User: Which surface of the target does my minibinder cover? The target is an REase AHJR-like domain-containing protein from Cyanobacteriota.

Target: MSYQDNQNPLEYRRLLKLAKEYREQGYSVTINPSSEKLPKVLADCSLDLIAVNDNKVVAAKVRTRQNLSCNGSEDLRRISKSVQQLPGWEFELVVTNSRRKAS

Starting binder: SRAAEKLAAGALGFLARLGSEDRRVLSRVIRRLGAEVEVEGDVLEVFADPASRVARRAFKLLVRASDSVRIVSTSMEPFLDDLPRILREAQ

This is the structural model for those sequences.
Amino acid sequence: MSYQDNQNPLEYRRLLKLAKEYREQGYSVTINPSSEKLPKVLADCSLDLIAVNDNKVVAAKVRTRQNLSCNGSEDLRRISKSVQQLPGWEFELVVTNSRRKAS
Amino acid sequence: SRAAEKLAAGALGFLARLGSEDRRVLSRVIRRLGAEVEVEGDVLEVFADPASRVARRAFKLLVRASDSVRIVSTSMEPFLDDLPRILREAQ
Repeated sequence: MSYQDNQNPLEYRRLLKLAKEYREQGYSVTINPSSEKLPKVLADCSLDLIAVNDNKVVAAKVRTRQNLSCNGSEDLRRISKSVQQLPGWEFELVVTNSRRKAS
Repeated sequence: SRAAEKLAAGALGFLARLGSEDRRVLSRVIRRLGAEVEVEGDVLEVFADPASRVARRAFKLLVRASDSVRIVSTSMEPFLDDLPRILREAQ
């Protein structure tokens, strides 16, 4: 268990909002799904959320602009390739603005 | 509910939060895309071919104008190749 696996607070807040939005639409939502809940082609991928209804499964990642700029998109590319192999699955990327709003 | 109807209703609310120049450019880009666009709260969602040059332009504008942008696609690789650059160009 790595203590460095903590999520970015801005990403986590947006992830919770995404989960709420999917639940309100009738999806069954799992946040930070463990590999055992994922298809084999996604087992070594880190997903933030899966949302399931009768018609489809959405695999999602939430990232700040800063995270994407600094760390690139290789993990996202791997997820996208894996999701393409899964009928009825979609990949959703949420890019959230990490710029501080004046409060 | 046609894509055009959803675009018109949601885009008006979203566009109201933009400056006048960004609003004019984004309206033109959205109209030219013919893409499916959904609005949920203050987030504008664009469902388009990620390899499309027009989709990349729309994403740059949306990142400037919104707290977050949702991208849904079955194939994102071409878009992901450019994403760090797109984000730097969008400020």

Model: It covers an exposed strand edge and the neighboring helices. The binder's fourth strand pairs with the backbone of target Phe91, Leu93 and Val95, while its fourth helix lies against target Leu68, Leu76, Arg77 and Ser80. The structures and binding effects described here, however plausible, are computed rather than measured.

User: Does the D67T/Q91N variant retain, exceed or fall short of the starting design's binding?

Model: It is predicted to fall short. Binder Asp67, in a loop, makes backbone hydrogen bonds with target Thr96 and Asn97, while binder Gln91 only grazes target Arg65. The variant has no reliable bound model, so the cause is unclear.

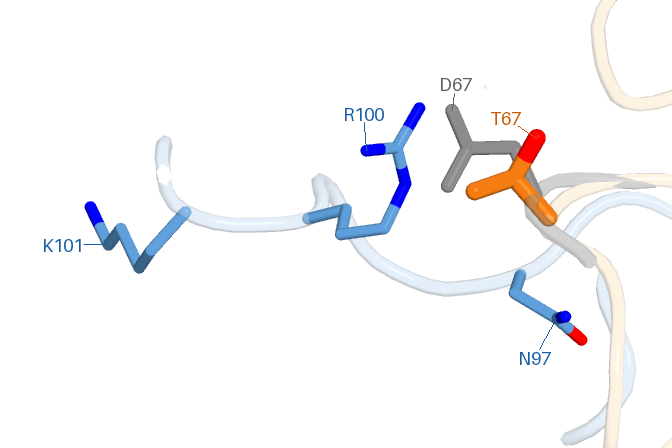
D67T near target Asn97, Arg100 and Lys101, with the old side chain gray, the new one orange and target residues blue. Only one of the repeated predictions is pictured each time, with dashes for its possible hydrogen bonds; the text counts only contacts that most of the models share.

User: Would ordering V72R/L80I give me a better binder?

Model: Yes, a better one is predicted, and it becomes the best design so far. In the binder's helix, Ile80 keeps leucine's contacts with target Leu76 and Arg77, loses a backbone hydrogen bond to target Ser73 and reaches target Phe91. On the binder's strand, Arg72 rests against target Glu92 as valine does, though near the positive target Lys56. Either snugger hydrophobic packing or a positive charge beside target Glu90 and Glu92 could explain the gain.

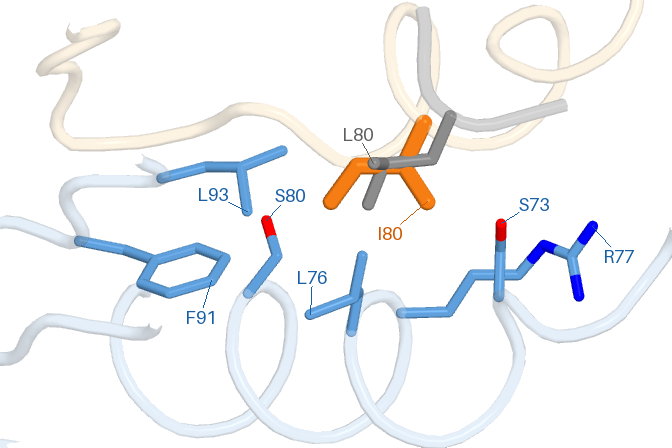
L80I among target Leu76, Arg77 and Phe91.

User: On that background, is S73R/T74N a gain-of-affinity change?

Model: No, it reduces predicted affinity. Binder Ser73 pairs with the backbone of target Phe91, and binder Thr74 brushes target Gln84 and its surroundings. Arginine may crowd the end of the strand, but the variant cannot be placed confidently enough to tell.

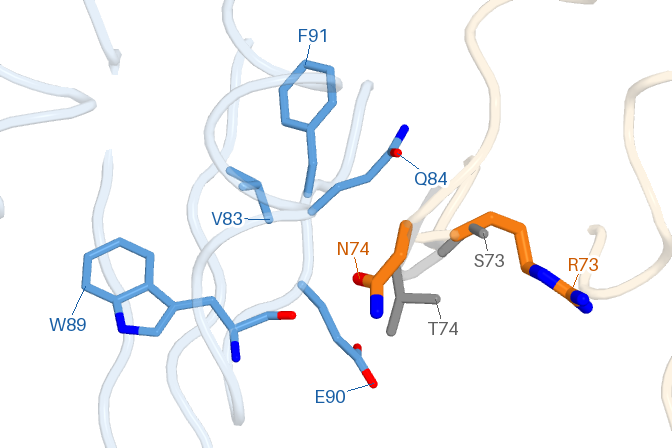
S73R/T74N near target Gln84, Trp89, Glu90 and Phe91.

User: How does D42W/I80T compare with the best design so far?

Model: Its predicted binding falls short, with no dependable bound structure. Tryptophan cannot keep the salt bridge from binder loop residue Asp42 to target Arg14, and threonine brings a polar group where binder Ile80 meets target Leu76 and Phe91. Either could be costly.

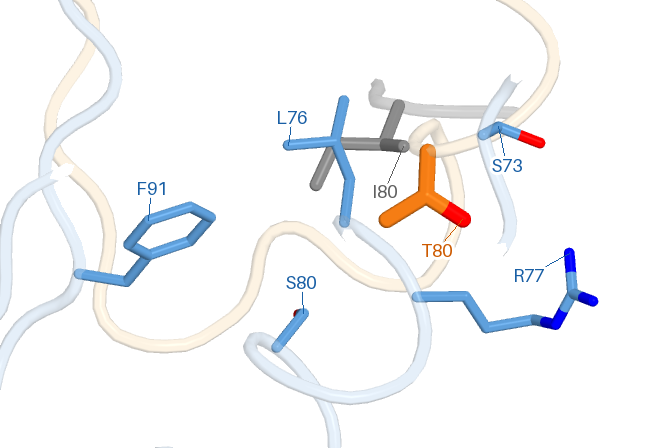
I80T near target Leu76, Arg77 and Phe91.

User: Would D67W/R72I give me a better binder than I have now?

Model: No, a far worse one is predicted. It replaces binder Asp67, whose backbone bonds to target Asn97, and removes the charge of binder Arg72 beside target Glu92. Loop bulk or lost charge pairing might be responsible, though the new contacts are uncertain.

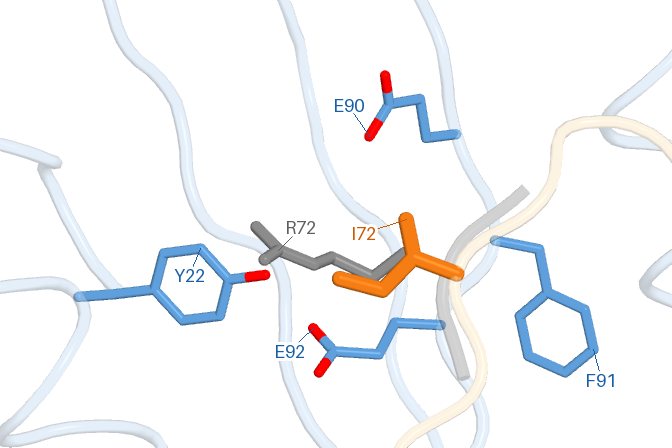
R72I near target Tyr22, Glu90 and Glu92.

User: Does D67T/R72A raise affinity?

Model: No, computed affinity drops sharply, and no convincing complex emerges. Smaller replacements at the same binder positions, beside target Asn97 and Glu92, also fare badly. This suggests that the original side chains offer something useful, without showing which matters more.

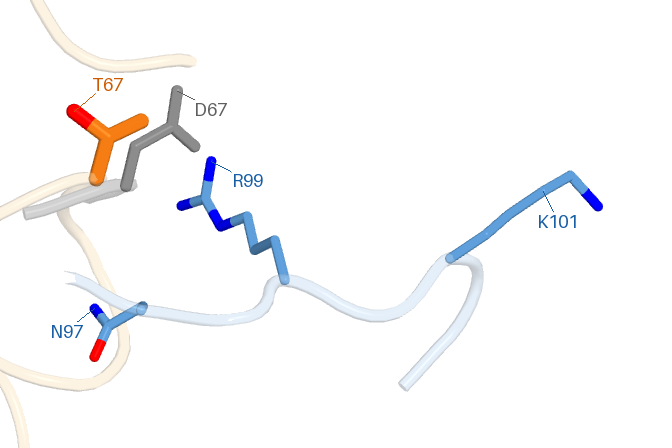
D67T near target Asn97, Arg99 and Lys101.

User: Does M76F/P84A match, beat or trail the best design so far?

Model: It trails in predicted binding. In the binder's fourth helix, Met76 nestles against target Phe91, Glu92 and Leu93. Phenylalanine keeps only the first of these, plus the backbone bond to target Ser80, perhaps because a rigid ring adapts less well. Binder position 84 skims the target either way, but losing its proline could also matter.

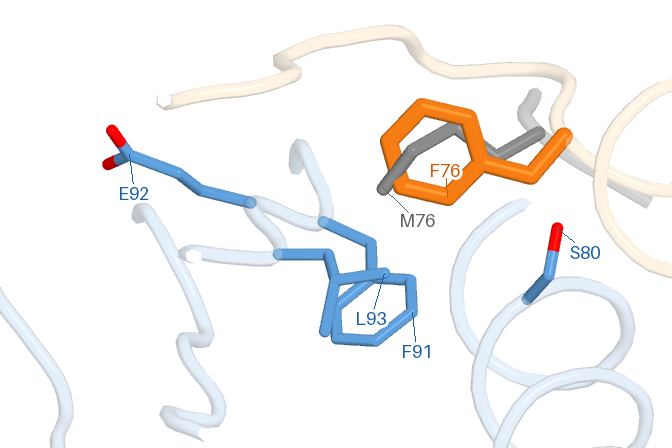
M76F among target Ser80, Phe91, Glu92 and Leu93.

User: Would ordering D67Q/S68L get me a better binder?

Model: No, a worse one is expected. Binder Asp67 contacts the backbone of target Asn97, and binder Ser68 hydrogen-bonds to target Arg14, which leucine's side chain cannot do. Without a trustworthy bound model, neither mutation can be singled out.

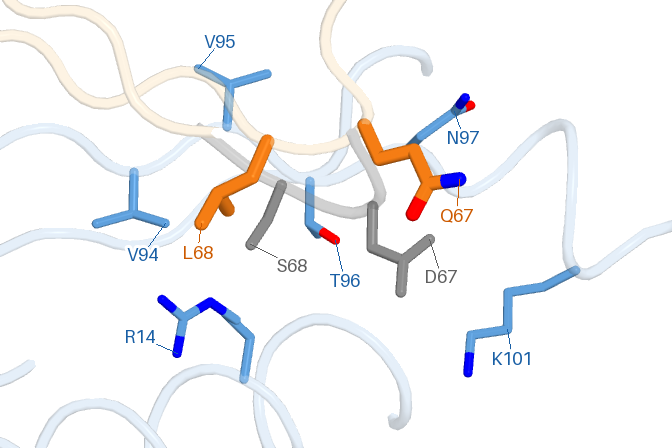
D67Q/S68L near target Arg14, Thr96 and Asn97.

User: Is V69W/I71Y a gain-of-affinity change?

Model: No, modelled affinity falls. Binder Val69 and Ile71 make backbone bonds with target Val95 and Leu93 in the middle of the paired strand. Two large aromatics may disturb that pairing, although the variant's placement is unresolved.

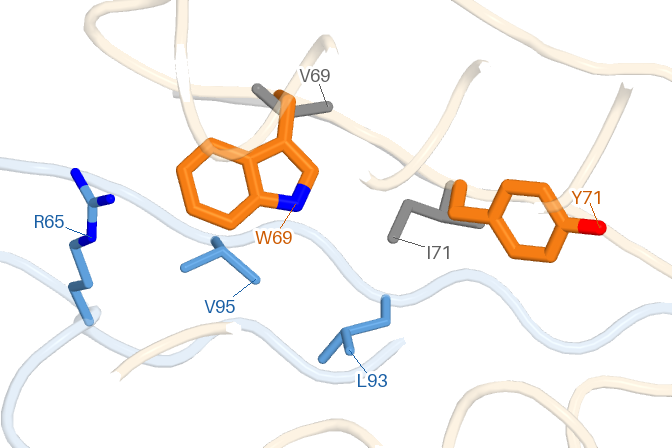
V69W/I71Y near target Arg65, Leu93 and Val95.

User: Does L15R/T74S retain, exceed or fall short of the current binding?

Model: It is predicted to exceed it by a wide margin, so both mutations join V72R/L80I in the best design so far. Binder position 15, in the first strand, has no stable target contact before or after. Binder Ser74 only brushes target Gln84, where threonine also grazes nearby residues. Elsewhere, binder Ile71 gains packing against target Leu93, and binder Val63 loses a backbone bond to target Asn97. These small shifts do not explain so large a gain.

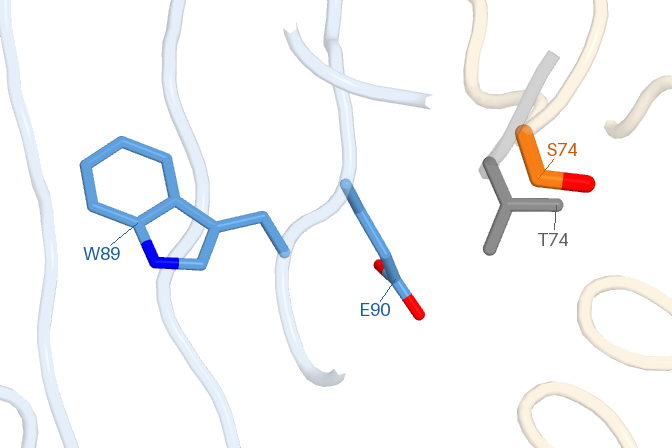
T74S near target Trp89 and Glu90.

User: Would adding S66Q/S73W give me a better binder?

Model: No, a much worse one is predicted. Binder Gln66 gains a backbone bond to target Asn97, and Trp73 lies against target Ser80, Phe91 and Leu93. However, serine's backbone pairing with target Phe91 disappears, and binder Met76 and Glu77 lose hydrogen bonds to target Ser80. The large ring may be displacing the binder's helix.

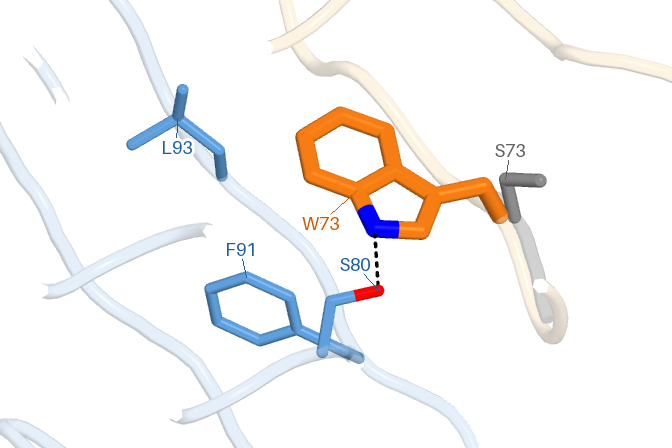
S73W among target Ser80, Phe91 and Leu93.

User: Does R24E/S68D improve affinity?

Model: No, predicted affinity is about the same. On the binder's strand, Asp68 turns serine's hydrogen bond with target Arg14 into a salt bridge, but binder Arg70 loses contact with target Leu18, possibly offsetting it. Binder position 24, in the second helix, stays off the interface.

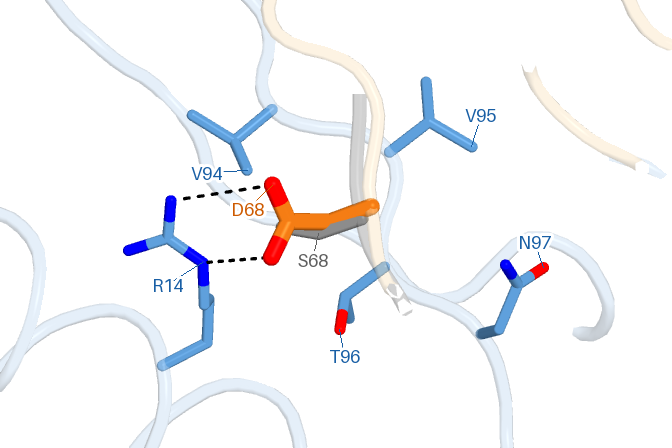
S68D near target Arg14 and Thr96.

User: Where does V54I/S68D stand against the best design so far?

Model: It retains the predicted binding. Binder Asp68 again pairs with target Arg14 and here also touches target Val94, while the target Leu18 contact is again lost. Binder position 54, in the third helix, makes no lasting contact with either side chain.

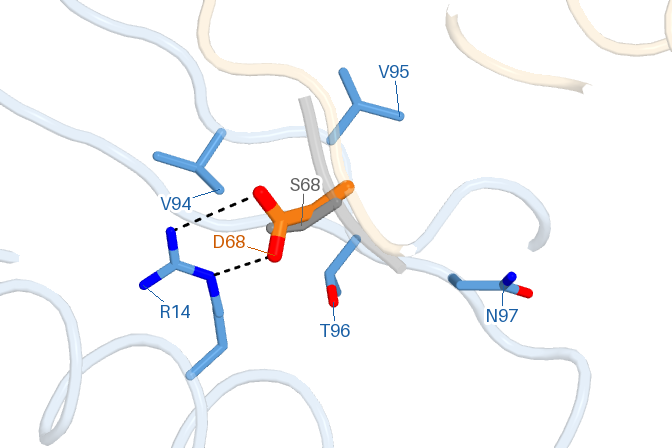
S68D near target Arg14, Val94 and Thr96.

User: Would A9G/E77A be a better binder to order?

Model: No, an equivalent one is expected. Binder Glu77 hydrogen-bonds to target Ser80, Lys81 and Gln84, whereas alanine manages with a backbone bond to Ser80 and packing against Lys81. Glutamate's bonds may add little because water competes for them. Binder position 9 remains off the interface.

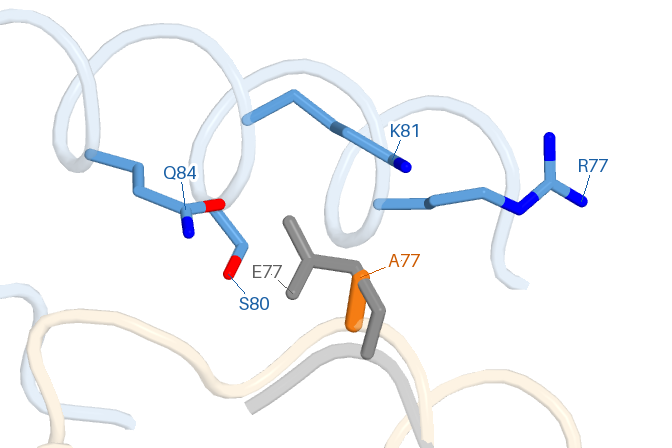
E77A near target Arg77, Ser80, Lys81 and Gln84.

User: Is F59Y/R70K a gain-of-affinity change?

Model: No, it lowers computed affinity. On the binder's strand, Lys70 keeps arginine's salt bridge to target Glu21 but loses the one to target Glu92, along with contacts to target Tyr22 and Leu18. In the binder's third helix, Tyr59 scarcely reaches target Val95, against which phenylalanine packs. The added hydroxyl may suit that nonpolar spot poorly, but either mutation could contribute.

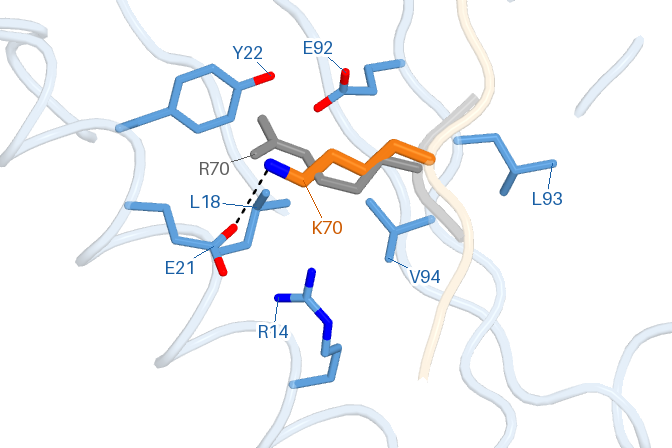
R70K among target Leu18, Glu21, Tyr22 and Glu92.

User: Does G13R/S68D match, beat or trail the best design so far?

Model: It matches it in predicted binding. Binder Asp68 bridges to target Arg14, while the new Arg13 grazes target Glu92 and binder Arg72 gains a salt bridge there. Lost contacts from binder Arg70 to target Leu18, and from binder Glu77 to target Gln84, may balance those gains.

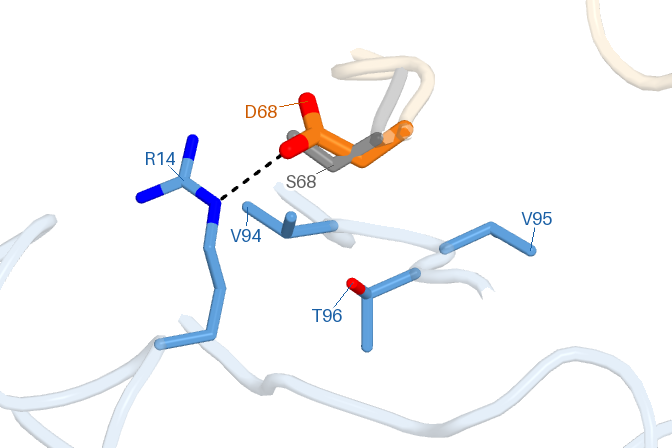
S68D beside target Arg14, Val94, Val95 and Thr96.

User: Would ordering L7R/R64G improve on what I have?

Model: No, the prediction is an equivalent binder. In the binder's first helix, Arg7 forms a salt bridge with target Glu90, which leucine hardly reaches, but nearby target Lys56 may repel it. Binder position 64 goes from no stable contact to brushing target Arg65.

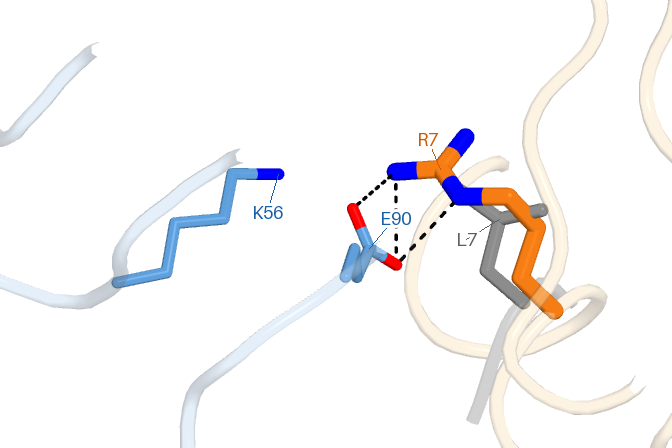
L7R near target Lys56 and Glu90.

User: Does S74Y/L83M increase affinity?

Model: No, modelled affinity is essentially unchanged. Binder Tyr74 turns a glancing contact with target Gln84 into packing and a hydrogen bond. Binder Met83 keeps leucine's contact with target Leu68 and adds target Leu93. Both sites seem to have room, but filling it brings no evident benefit.

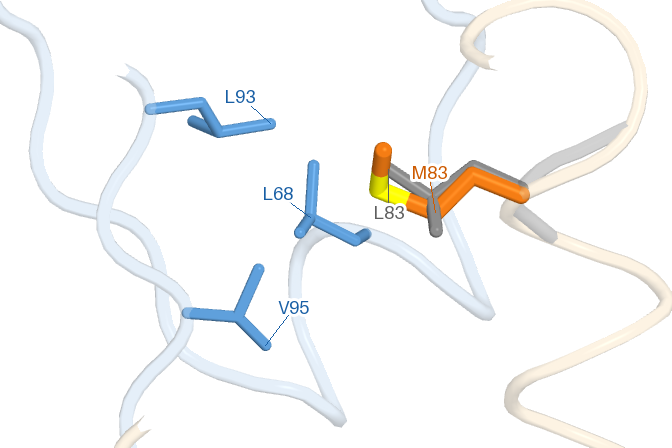
L83M near target Leu68, Leu93 and Val95.

User: Does R70V/D81N retain, exceed or fall short of the current binding?

Model: It is predicted to retain it. Binder Val70 still lies against target Glu92 and Val94, despite losing arginine's salt bridges and hydrogen bond. Binder Asn81 trades a salt bridge with target Arg77 for a hydrogen bond. Valine's preference for strands may compensate, and the result cautions against blaming the F59Y/R70K decline on a lost salt bridge alone.

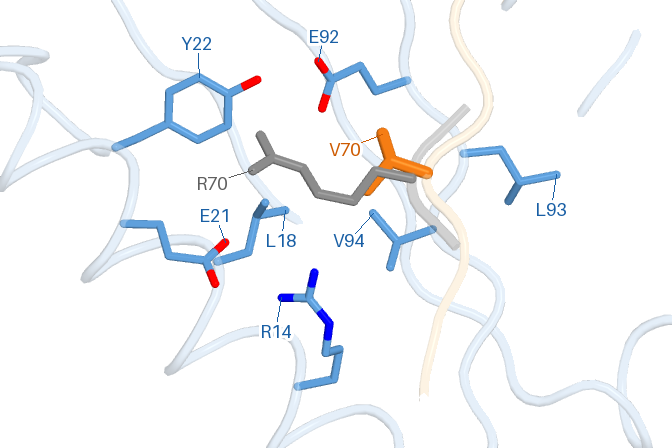
R70V among target Glu21, Tyr22, Glu92 and Val94.

User: Which design comes out best overall?

Model: The one carrying L15R/V72R/T74S/L80I, which has a confidently modelled interface and is predicted to bind far better than the start.

Final binder: SRAAEKLAAGALGFRARLGSEDRRVLSRVIRRLGAEVEVEGDVLEVFADPASRVARRAFKLLVRASDSVRIRSSSMEPFIDDLPRILREAQ

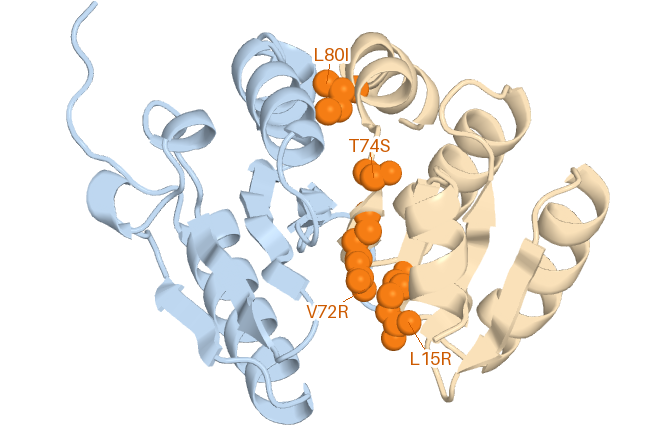
The final complex, with the target pale blue, the binder pale orange and the side chains of L15R/V72R/T74S/L80I as orange spheres.

User: What does this target want from a binder?

Model: The predictions favor a paired strand backed by hydrophobic helix contacts. Binder Val69, Ile71 and Ser73 pair with target Val95, Leu93 and Phe91, while binder Phe59, Met76, Ile80, Leu83 and Leu87 cover the adjoining nonpolar surface. Around that core, they favor a binder with aspartate at 67, serine or aspartate at 68 facing target Arg14, and arginine at 72 beside target Glu90 and Glu92. Binder Arg15 and Ser74 are best kept together, although their benefit is unexplained.

Because the mutations come in pairs, preferences at single positions are inferences. Binder positions 70, 77 and 81 appear able to give up their charge, and extra salt bridges at the rim bring no clear gain. The predictions argue against bulky side chains at binder positions 69, 71 and especially 73, an aromatic ring at 76, polar groups at 59 or 80, and replacing Asp67 or Arg72.